Interviewer: A cysteine sits on a helix among aromatic and aliphatic side chains, with acidic residues nearby. That is our site on a flavin reductase from Micromonosporaceae, and the binder is an antibody Fv.

Target sequence: MTTHAPVLPVWRCGGCDAPWPCRTRQRELRAEFDEAPTCLALYMGAQLVRASEDLTSVPAGVLHQRFLGWLR

Starting binder: VH: QVQLVQSGAEVKKPGSSVKVSCKASGYTSKFYLDSWVRQAPGQGLEYLGIIFPHADIDNYNEKFKGRVTITADKSTSTAYMELSSLRSEDTAVYYCARSDFKGSSKGGGEDVWGQGTMVTVSS VL: DVVMTQSPLSLPVTLGQPASISCRSSQSIDASNLINLLYWFQQRPGQSPRRLIYEGSNRDSGVPDRFSGSGSGTDFTLKISRVEAEDVGVYYCMQQYVLHQTFGQGTKLEIK

Structure prediction before any mutation:
């Protein structure tokens, strides 16, 4: 069973090596939180804060788009 | 529909710890957050911390980081807040609250509150 | 931390008149136009807080329609179109942008 969890502190997907959240992980999260979109937004916001502490060379706007931009 | 019932009032000495329980009843969703907020006599609401048990994430007010621990026991539907190294300024009513994203509440933000637990810290 | 600043802190109002409470955040709490994570609570004397408004403008079930919330970005307002005696209490705004919460100082509404 391949898991699409982030490998810290680089934040790449352990299952497919794409930047986390990878497309597979995004699909999994949408299905899991289908009935709770606000909850998913809060979950991803918490992950964005953690990632910003590890990925200090990445511009804040880029991280924001990466972690939250797909939630539309 | 969800009710939160807290443990009873406590009187504590400075330097000790307190652990307040919060038992939830009346629902089955995993999409909830449990938060803890306190209110000193005559003062406003002060956030202590929040947990999202399903996703195993948390956040704590930095003012209390190191002194506050929030946990949950899913088998008993009970959350706990432990505050250590108590001081007289920790005298307050401590509330548990829940943000439920599936029931009648859809937007988060403490839609259900416990009755409060008075904690008095005195010599 | 995001600081939430309410004004006024004390609000004496004549029965039947409108009331308006302002809440300002120190930074935008709008997560890329997804949701306003801004909430309003009422605490009547001797009671636990009660949520009135969630996500900026949505009234909870059982909250009278004389209560309304508005605003975005950093500026938010709770309005009561016609104050009634039962509205006495303290009103708090709260933000939950990235799971972390901060409350405004509270606005004490009383009948003059």
């Amino acid at each position: 069973m391949t898991t699409h969890a982030p490998v810290l502190p680089v934040w790449r997907c352990g299952g497919c090596d794409a930047p986390w959240p990878c497309r597979t992980r995004q699909r999994e999260l949408r299905a899991e939180f289908d009935e709770a979109p606000t909850c998913l937004a809060l979950y991803m916001g918490a992950q964005l804060v953690r990632a910003s502490e590890d990925l200090t060379s990445v511009p804040a706007g880029v991280l924001h788009q990466r972690f939250l931009g797909w939630l539309r | 529909q969800v009710q939160l019932v807290q443990s009873g009032a406590e009187v504590k000495k400075p330097g000790s710890s307190v652990k307040v329980s919060c038992k939830a009843s009346g629902y089955t969703s995993k999409f909830y957050l449990d938060s803890w907020v306190r209110q000193a006599p005559g003062q406003g609401l002060e956030y202590l911390g929040i947990i999202f048990p399903h996703a195993d994430i948390d956040n704590y007010n930095e003012k209390f980081k190191g002194r506050v621990t929030i946990t949950a026991d899913k088998s008993t539907s009970t959350a706990y807040m432990e505050l250590s190294s108590l001081r007289s300024e920790d005298t307050a009513v401590y509330y548990c609250a829940r943000s439920d994203f599936k029931g009648s509440s859809k937007g988060g933000g403490e839609d259900v509150w416990g009755q409060g637990t008075m904690v008095t810290v005195s010599s | 931390d995001v600081v939430m600043t309410q004004s006024p802190l004390s609000l004496p109002v004549t029965l039947g008149q409108p009331a308006s409470i302002s809440c300002r955040s120190s930074q935008s709490i709008d997560a890329s136009n997804l949701i306003n994570l801004l909430y309003w609570f009422q605490q009547r004397p001797g009671q636990s807080p009660r949520r009135l408004i969630y996500e900026g403008s949505n009234r909870d079930s059982g909250v009278p329609d004389r209560f309304s919330g508005s605003g975005s970005g950093t500026d938010f307002t709770l309005k009561i179109s016609r104050v009634e005696a039962e509205d006495v209490g303290v009103y708090y705004c709260m933000q939950q942008y990235v799971l972390h919460q901060t409350f405004g100082q509270g606005t004490k509404l009383e009948i003059k």

Designer: The interfaces are computer models, and every effect on binding is predicted from them rather than measured. H: and L: mark the binder's heavy and light chains, while target residues have no prefix. Numbering is sequential along each chain.

Interviewer: H:His54, in CDR-H2, hydrogen-bonds to Glu32. Does H:His54Phe make the binder less sticky?

Designer: No, it is predicted to be about equally sticky, so the starting design remains the current lead. The phenyl ring lies against Glu32 and Phe33, which may offset the lost hydrogen bond.

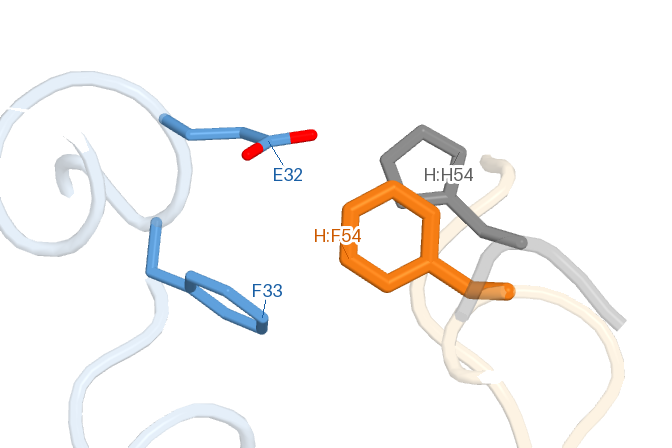
H:His54Phe beside Glu32 and Phe33, with the old side chain grey, the new one orange and target residues blue. These views use one predicted model apiece and draw its polar contacts as dashes; the text follows the consensus of the predictions, so the two can differ.

Interviewer: H:Phe31 in CDR-H1 contacts Glu32, Phe33, Ala36 and Cys39, while H:Phe101 in CDR-H3 covers Thr38, Cys39 and Leu42. Does binding go down with H:Phe31Leu plus H:Phe101Arg?

Designer: Yes, predicted binding goes down. The variant has no reliably modelled placement, so its contacts are unknown. Removing both rings around Cys39 is a plausible cause, but the substitutions cannot be judged separately.

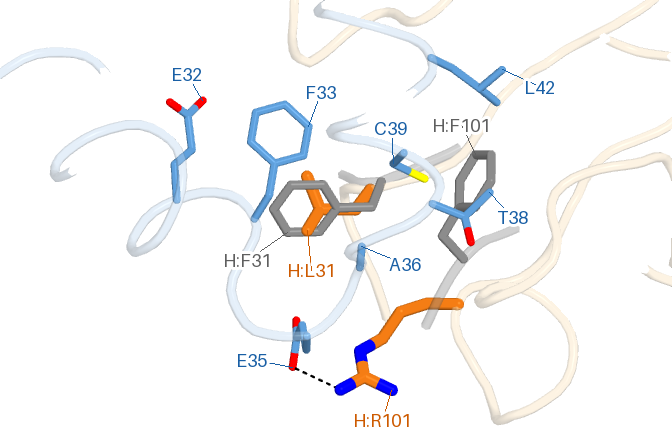
H:Phe31Leu and H:Phe101Arg, with target residues including Phe33, Cys39 and Leu42.

Interviewer: L:Leu34, in CDR-L1, only grazes Leu68. Is the binder improved by L:Leu34Asp?

Designer: It appears not; predicted binding hardly changes. Aspartate finds no lasting contact, and the leucine probably contributes too little to be missed.

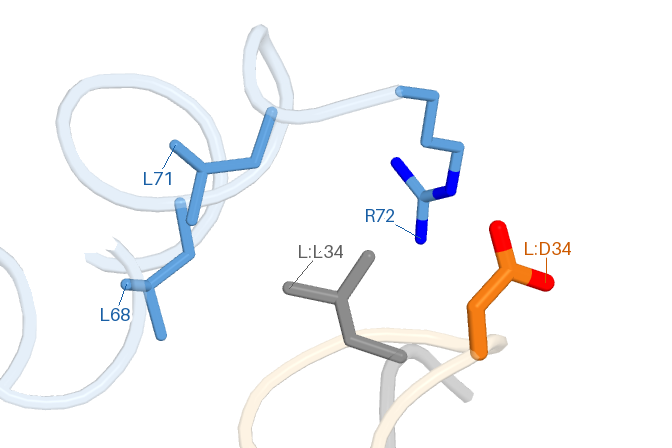
L:Leu34Asp with Leu68, Leu71 and Arg72.

Interviewer: L:Ser32 in CDR-L1 hydrogen-bonds to His64, which L:Tyr97 in CDR-L3 brushes. Is complex formation favoured or disfavoured by L:Ser32Lys with L:Tyr97Phe?

Designer: Neither, by prediction, so we keep the starting design. Lysine rests against His64, phenylalanine has no steady partner, and L:Gln96 leaves Leu42. The serine's hydrogen bond seems replaceable.

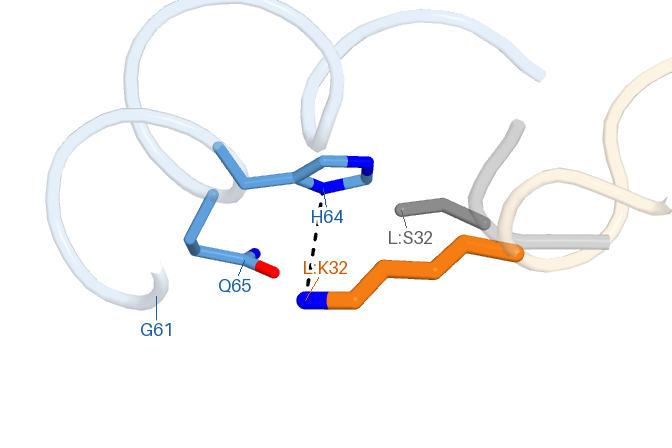
L:Ser32Lys with Gly61, His64 and Gln65.

Interviewer: H:Leu33, in CDR-H1, scarcely reaches Leu42. Is the H:Leu33Met variant less sticky?

Designer: No, it is predicted to be far stickier and becomes the current lead. Methionine packs against Leu42, probably because its longer, unbranched side chain spans a gap that leucine cannot. Elsewhere, H:Lys102 loses its salt bridge to Glu35 but gains contact with Ala36, and L:Leu34 meets Arg72.

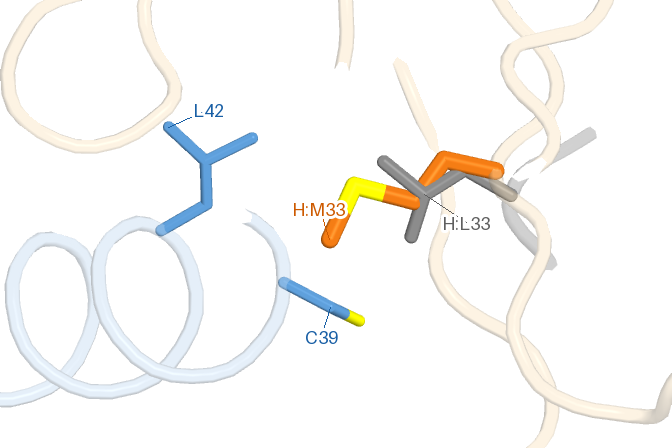
H:Leu33Met with Cys39 and Leu42.

Interviewer: H:Phe52, in CDR-H2, lies against Phe33 and Cys39. Does binding drop after H:Phe52Leu?

Designer: Yes, computed binding drops. Leucine only skims Cys39, and H:Met33 loses its hold on Leu42. Despite new contacts from H:His54 and L:Leu99, the smaller side chain seems to leave this patch underfilled.

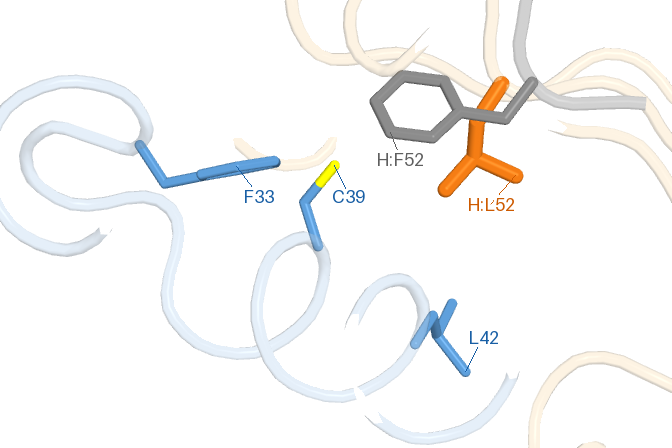
H:Phe52Leu with Phe33, Cys39 and Leu42.

Interviewer: H:Gly107, in CDR-H3, lightly touches Thr38. Does H:Gly107Ser improve the binder?

Designer: It appears so; predicted binding improves, and the serine joins the current lead. It touches Thr38 just as lightly, so contacts don't explain the gain. Serine might restrain a loop that glycine leaves flexible.

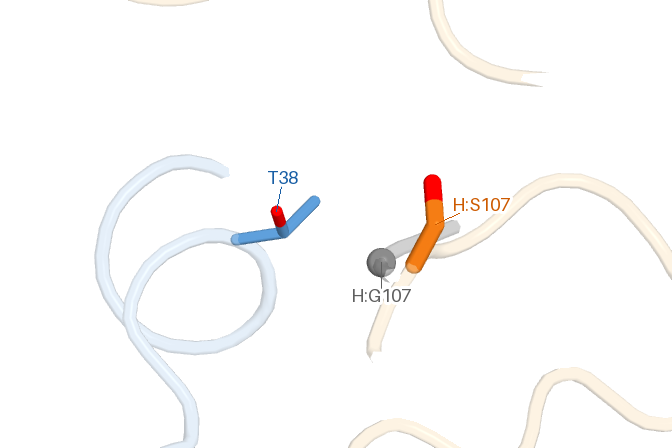
H:Gly107Ser with Thr38.

Interviewer: In this lead, H:Phe31 rests on Phe33 and Ala36. Does H:Phe31Arg favour or disfavour the complex?

Designer: It is strongly disfavoured in the prediction. Arginine forms a salt bridge with Glu32 and contacts Phe33, but gives up Ala36, while H:Phe52 replaces H:Ile57 against Tyr43. The charge pair probably cannot repay the loss of a nonpolar ring.

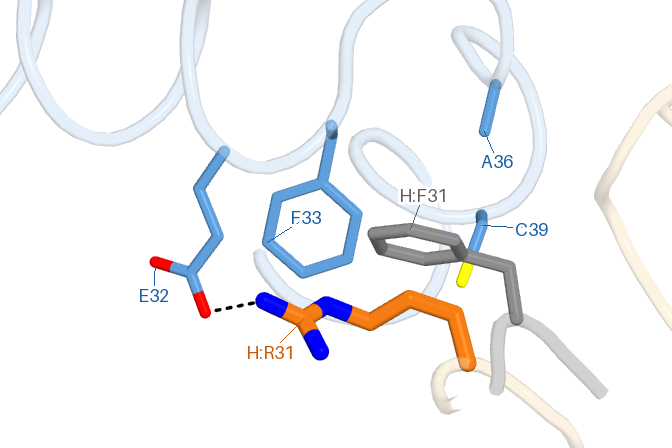
H:Phe31Arg with Glu32, Phe33, Ala36 and Cys39.

Interviewer: L:Gln96, in CDR-L3, has no consistent target contact in the current lead. Does L:Gln96Asn reduce stickiness?

Designer: Yes, the variant is predicted to be far less sticky. Yet asparagine contacts Leu42, and H:Ile57 and H:Asp58 reach Arg50, gains that leave the result unexplained. Glutamine may support the binder's own loop structure.

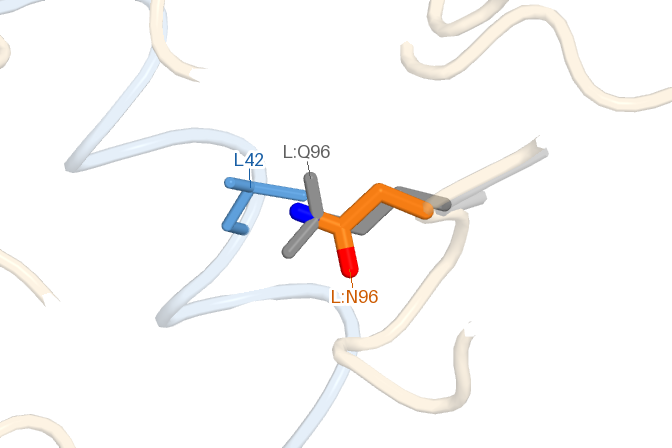
L:Gln96Asn with Leu42.

Interviewer: Near that glutamine, L:Leu99 just brushes Leu42. Does binding go down with L:Gln96Met and L:Leu99Ala together?

Designer: Yes, modelled binding falls sharply. Methionine meets Leu42 and alanine grazes Leu42 and Ala46, but the binder shifts on the target and H:Phe52 loses Phe33. This fits a structural role for the glutamine, although the alanine could also be responsible.

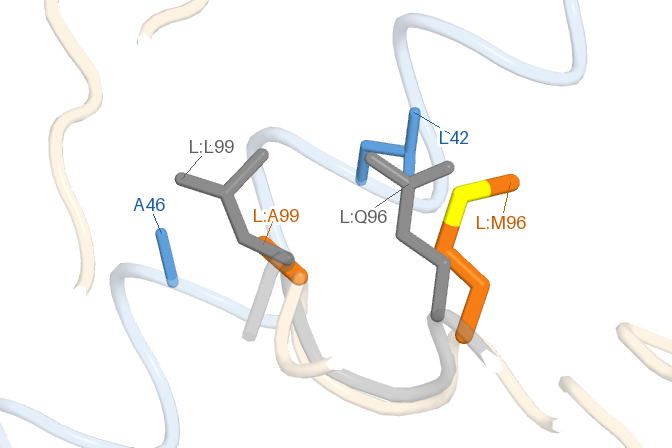
L:Gln96Met and L:Leu99Ala with Leu42 and Ala46.

Interviewer: H:Ile57, in CDR-H2, sits against Tyr43. Is H:Ile57Trp an improvement?

Designer: It appears not; predicted binding worsens. Tryptophan contacts Ala46 and Gln47 instead, which suggests that it is too bulky for the place beside Tyr43.

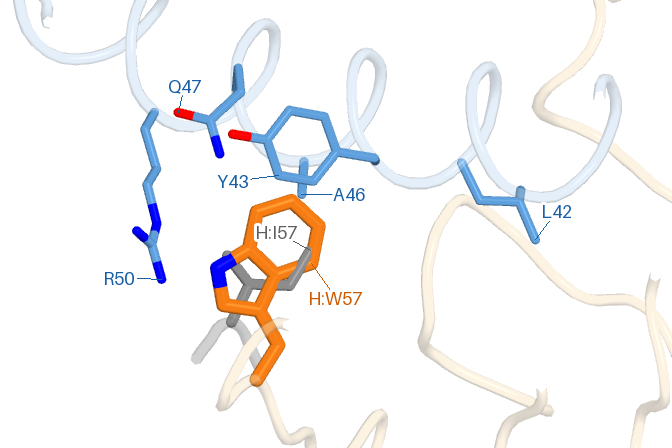
H:Ile57Trp with target residues including Tyr43, Ala46 and Gln47.

Interviewer: L:Leu34 now has no steady target partner, and L:Val98 in CDR-L3 lies over Gly45. Is complex formation favoured by L:Leu34Ile with L:Val98Ile?

Designer: It is favoured in the prediction, and both enter the current lead. L:Ile34 reaches Ala41 and Leu71, L:Ile98 covers Gly45 and Ala46, and H:Phe52 gains Tyr43. Small helix residues probably leave room for these branched nonpolar side chains, though neither substitution can be credited alone.

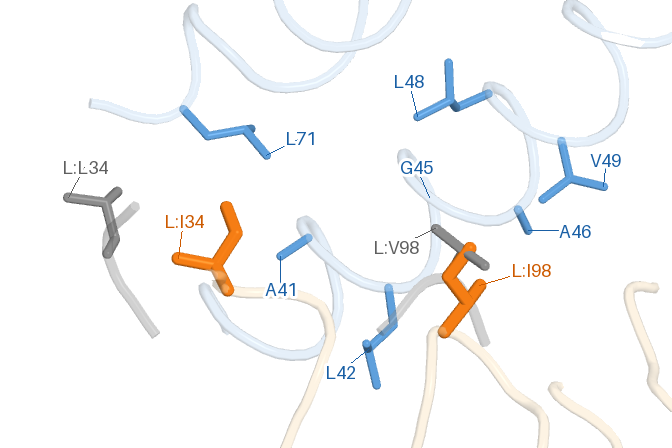
L:Leu34Ile and L:Val98Ile with target residues including Ala41, Gly45, Ala46 and Leu71.

Interviewer: Here H:Phe31 touches Glu32, Phe33, Ala36 and Cys39. Does H:Phe31Tyr make the binder less sticky?

Designer: Yes, it is expected to be less sticky. Tyrosine hydrogen-bonds to the Glu32 backbone and keeps Phe33, but loses Ala36 and Cys39. As with arginine, a polar group seems to draw the side chain off its nonpolar seat.

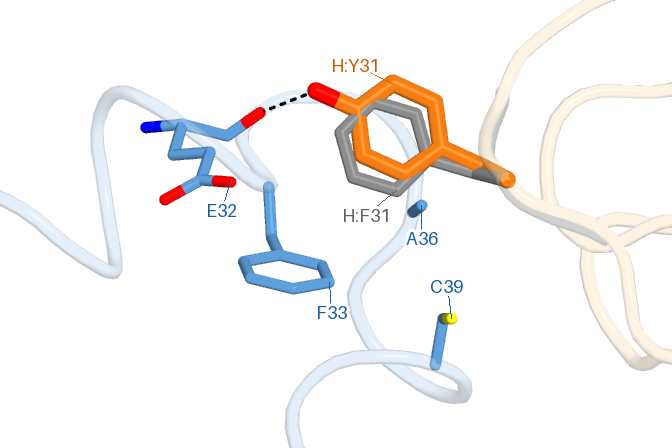
H:Phe31Tyr with Glu32, Phe33, Ala36 and Cys39.

Interviewer: H:Ser107 skims Thr38, while L:Ile35 in CDR-L1 nestles among Ala41, Leu42 and Leu68. Does binding fall after H:Ser107Gln plus L:Ile35Lys?

Designer: Yes, predicted binding falls a long way. Glutamine still skims Thr38, but lysine makes no stable contact. H:Lys102 and H:Lys106 also lose hydrogen bonds, although H:Lys102 gains a salt bridge to Glu35. A charge at the nonpolar patch is the likelier cause, but no variant isolates it.

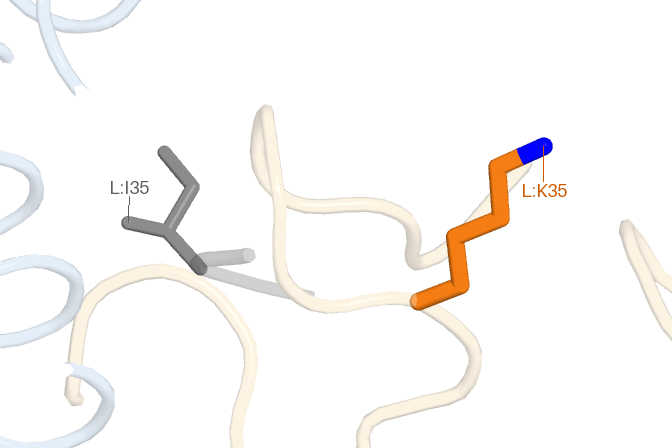
L:Ile35Lys, with the old binder laid onto the new pose.

Interviewer: H:Lys106, in CDR-H3, has a salt bridge to Glu35 and a backbone hydrogen bond to Thr38. Is the binder improved by H:Lys106Asn?

Designer: It appears not; computed binding weakens. Asparagine bonds to the Glu35 backbone instead, and H:Lys102 loses Asp34 and Ala36. The lysine's reach and charge probably help hold CDR-H3 against this acidic loop.

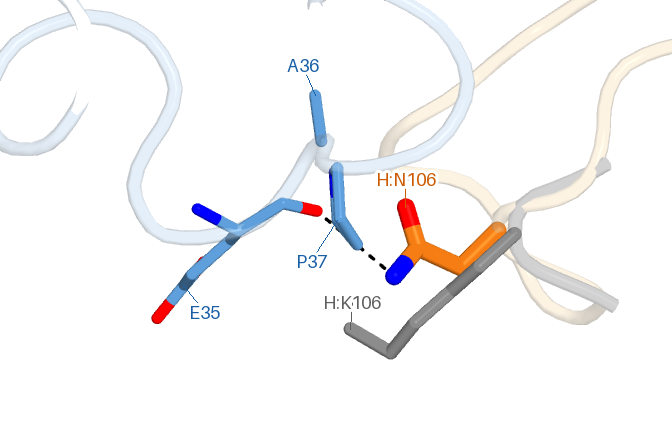
H:Lys106Asn with Glu35, Ala36 and Pro37.

Interviewer: H:Ala55, in CDR-H2, contacts Tyr43. Is the complex favoured or disfavoured by H:Ala55Leu?

Designer: Disfavoured, according to the prediction. Leucine reaches both Phe33 and Tyr43, but H:Phe52 loses those same partners and H:His54 loses its bond to Glu32. The larger side chain apparently crowds out its neighbours.

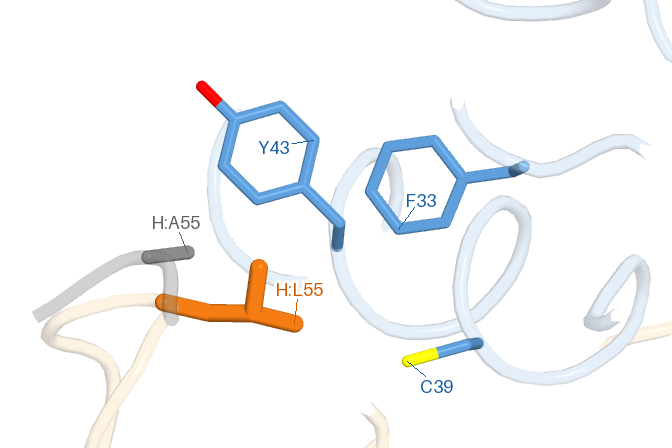
H:Ala55Leu with Phe33, Cys39 and Tyr43.

Interviewer: H:His54 bonds to Glu32, and H:Phe101 covers Thr38, Cys39 and Leu42. Is a variant with H:His54Tyr and H:Phe101Tyr less sticky?

Designer: Yes, less sticky as modelled. Both tyrosines keep those partners, but H:Phe31 loses Glu32 and H:Lys102 loses Asp34 and Ala36, while H:Gly103 gains a backbone bond to Glu35. Accommodating the tyrosines may disturb nearby residues, and either could be the cause.

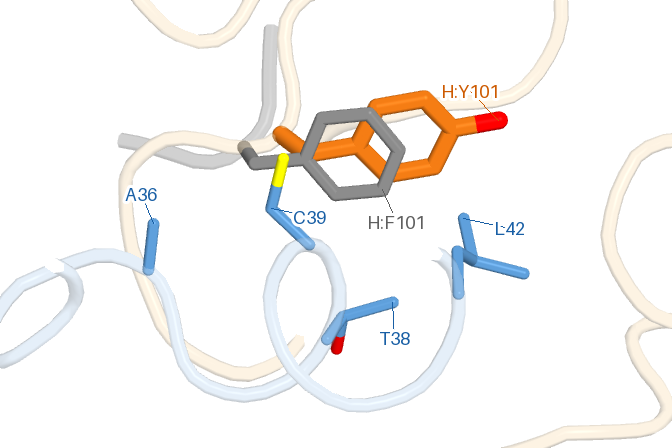
H:Phe101Tyr with Ala36, Thr38, Cys39 and Leu42.

Interviewer: Return to H:Lys106, with its links to Glu35 and Thr38. Does binding go down after H:Lys106Ile?

Designer: Yes, predicted binding declines. Isoleucine holds no steady contact, and H:Lys102 again loses its bond to Asp34. Like asparagine, it cannot form the salt bridge, which suggests that the charge matters.

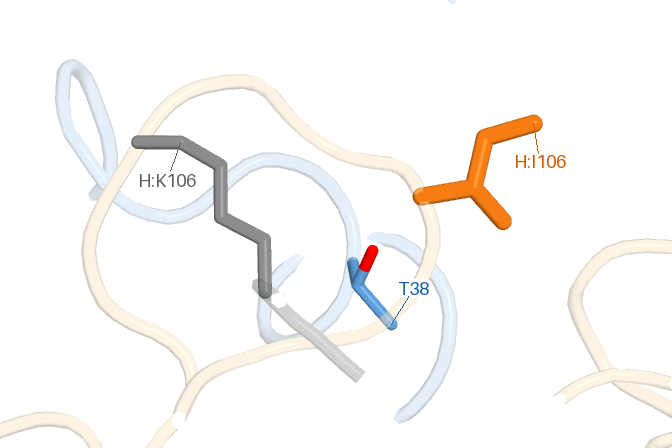
H:Lys106Ile with Thr38, the old binder laid onto the new pose.

Interviewer: Which variant ranks best overall?

Designer: The one carrying H:Leu33Met, H:Gly107Ser, L:Leu34Ile and L:Val98Ile. It is predicted to bind far better than the starting design, and its interface is modelled with confidence.

Its sequence: VH: QVQLVQSGAEVKKPGSSVKVSCKASGYTSKFYMDSWVRQAPGQGLEYLGIIFPHADIDNYNEKFKGRVTITADKSTSTAYMELSSLRSEDTAVYYCARSDFKGSSKSGGEDVWGQGTMVTVSS VL: DVVMTQSPLSLPVTLGQPASISCRSSQSIDASNIINLLYWFQQRPGQSPRRLIYEGSNRDSGVPDRFSGSGSGTDFTLKISRVEAEDVGVYYCMQQYILHQTFGQGTKLEIK

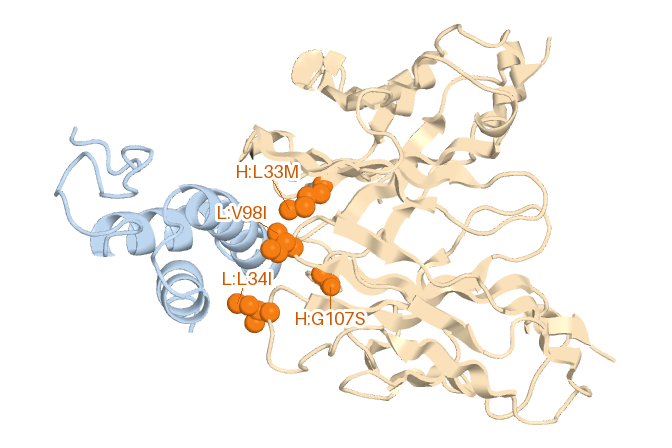
The whole final complex, with the target pale blue, the binder pale orange and side chains that differ from the start as orange spheres.

Interviewer: What does this target want from a binder?

Designer: The predictions favour closely fitted nonpolar side chains around Phe33, Cys39 and Leu42, supplied by the rings of H:Phe31, H:Phe52 and H:Phe101 and by flexible H:Met33. Beside Tyr43, they prefer small H:Ala55 and medium-sized H:Ile57. On the light chain, branched L:Ile34, L:Ile35 and L:Ile98 cover the surface around Ala41 and Gly45, though that support comes from paired substitutions. At the acidic loop, they favour positively charged H:Lys106 facing Glu35. H:Ser107 and L:Gln96 are preferred too, despite little direct contact.

They weigh against polar groups in place of H:Phe31, a smaller residue for H:Phe52, extra bulk beside Tyr43, neutral replacements for H:Lys106 and probably a charge in place of L:Ile35. In these models, a new hydrogen bond or salt bridge is a poor trade when it costs established nonpolar packing.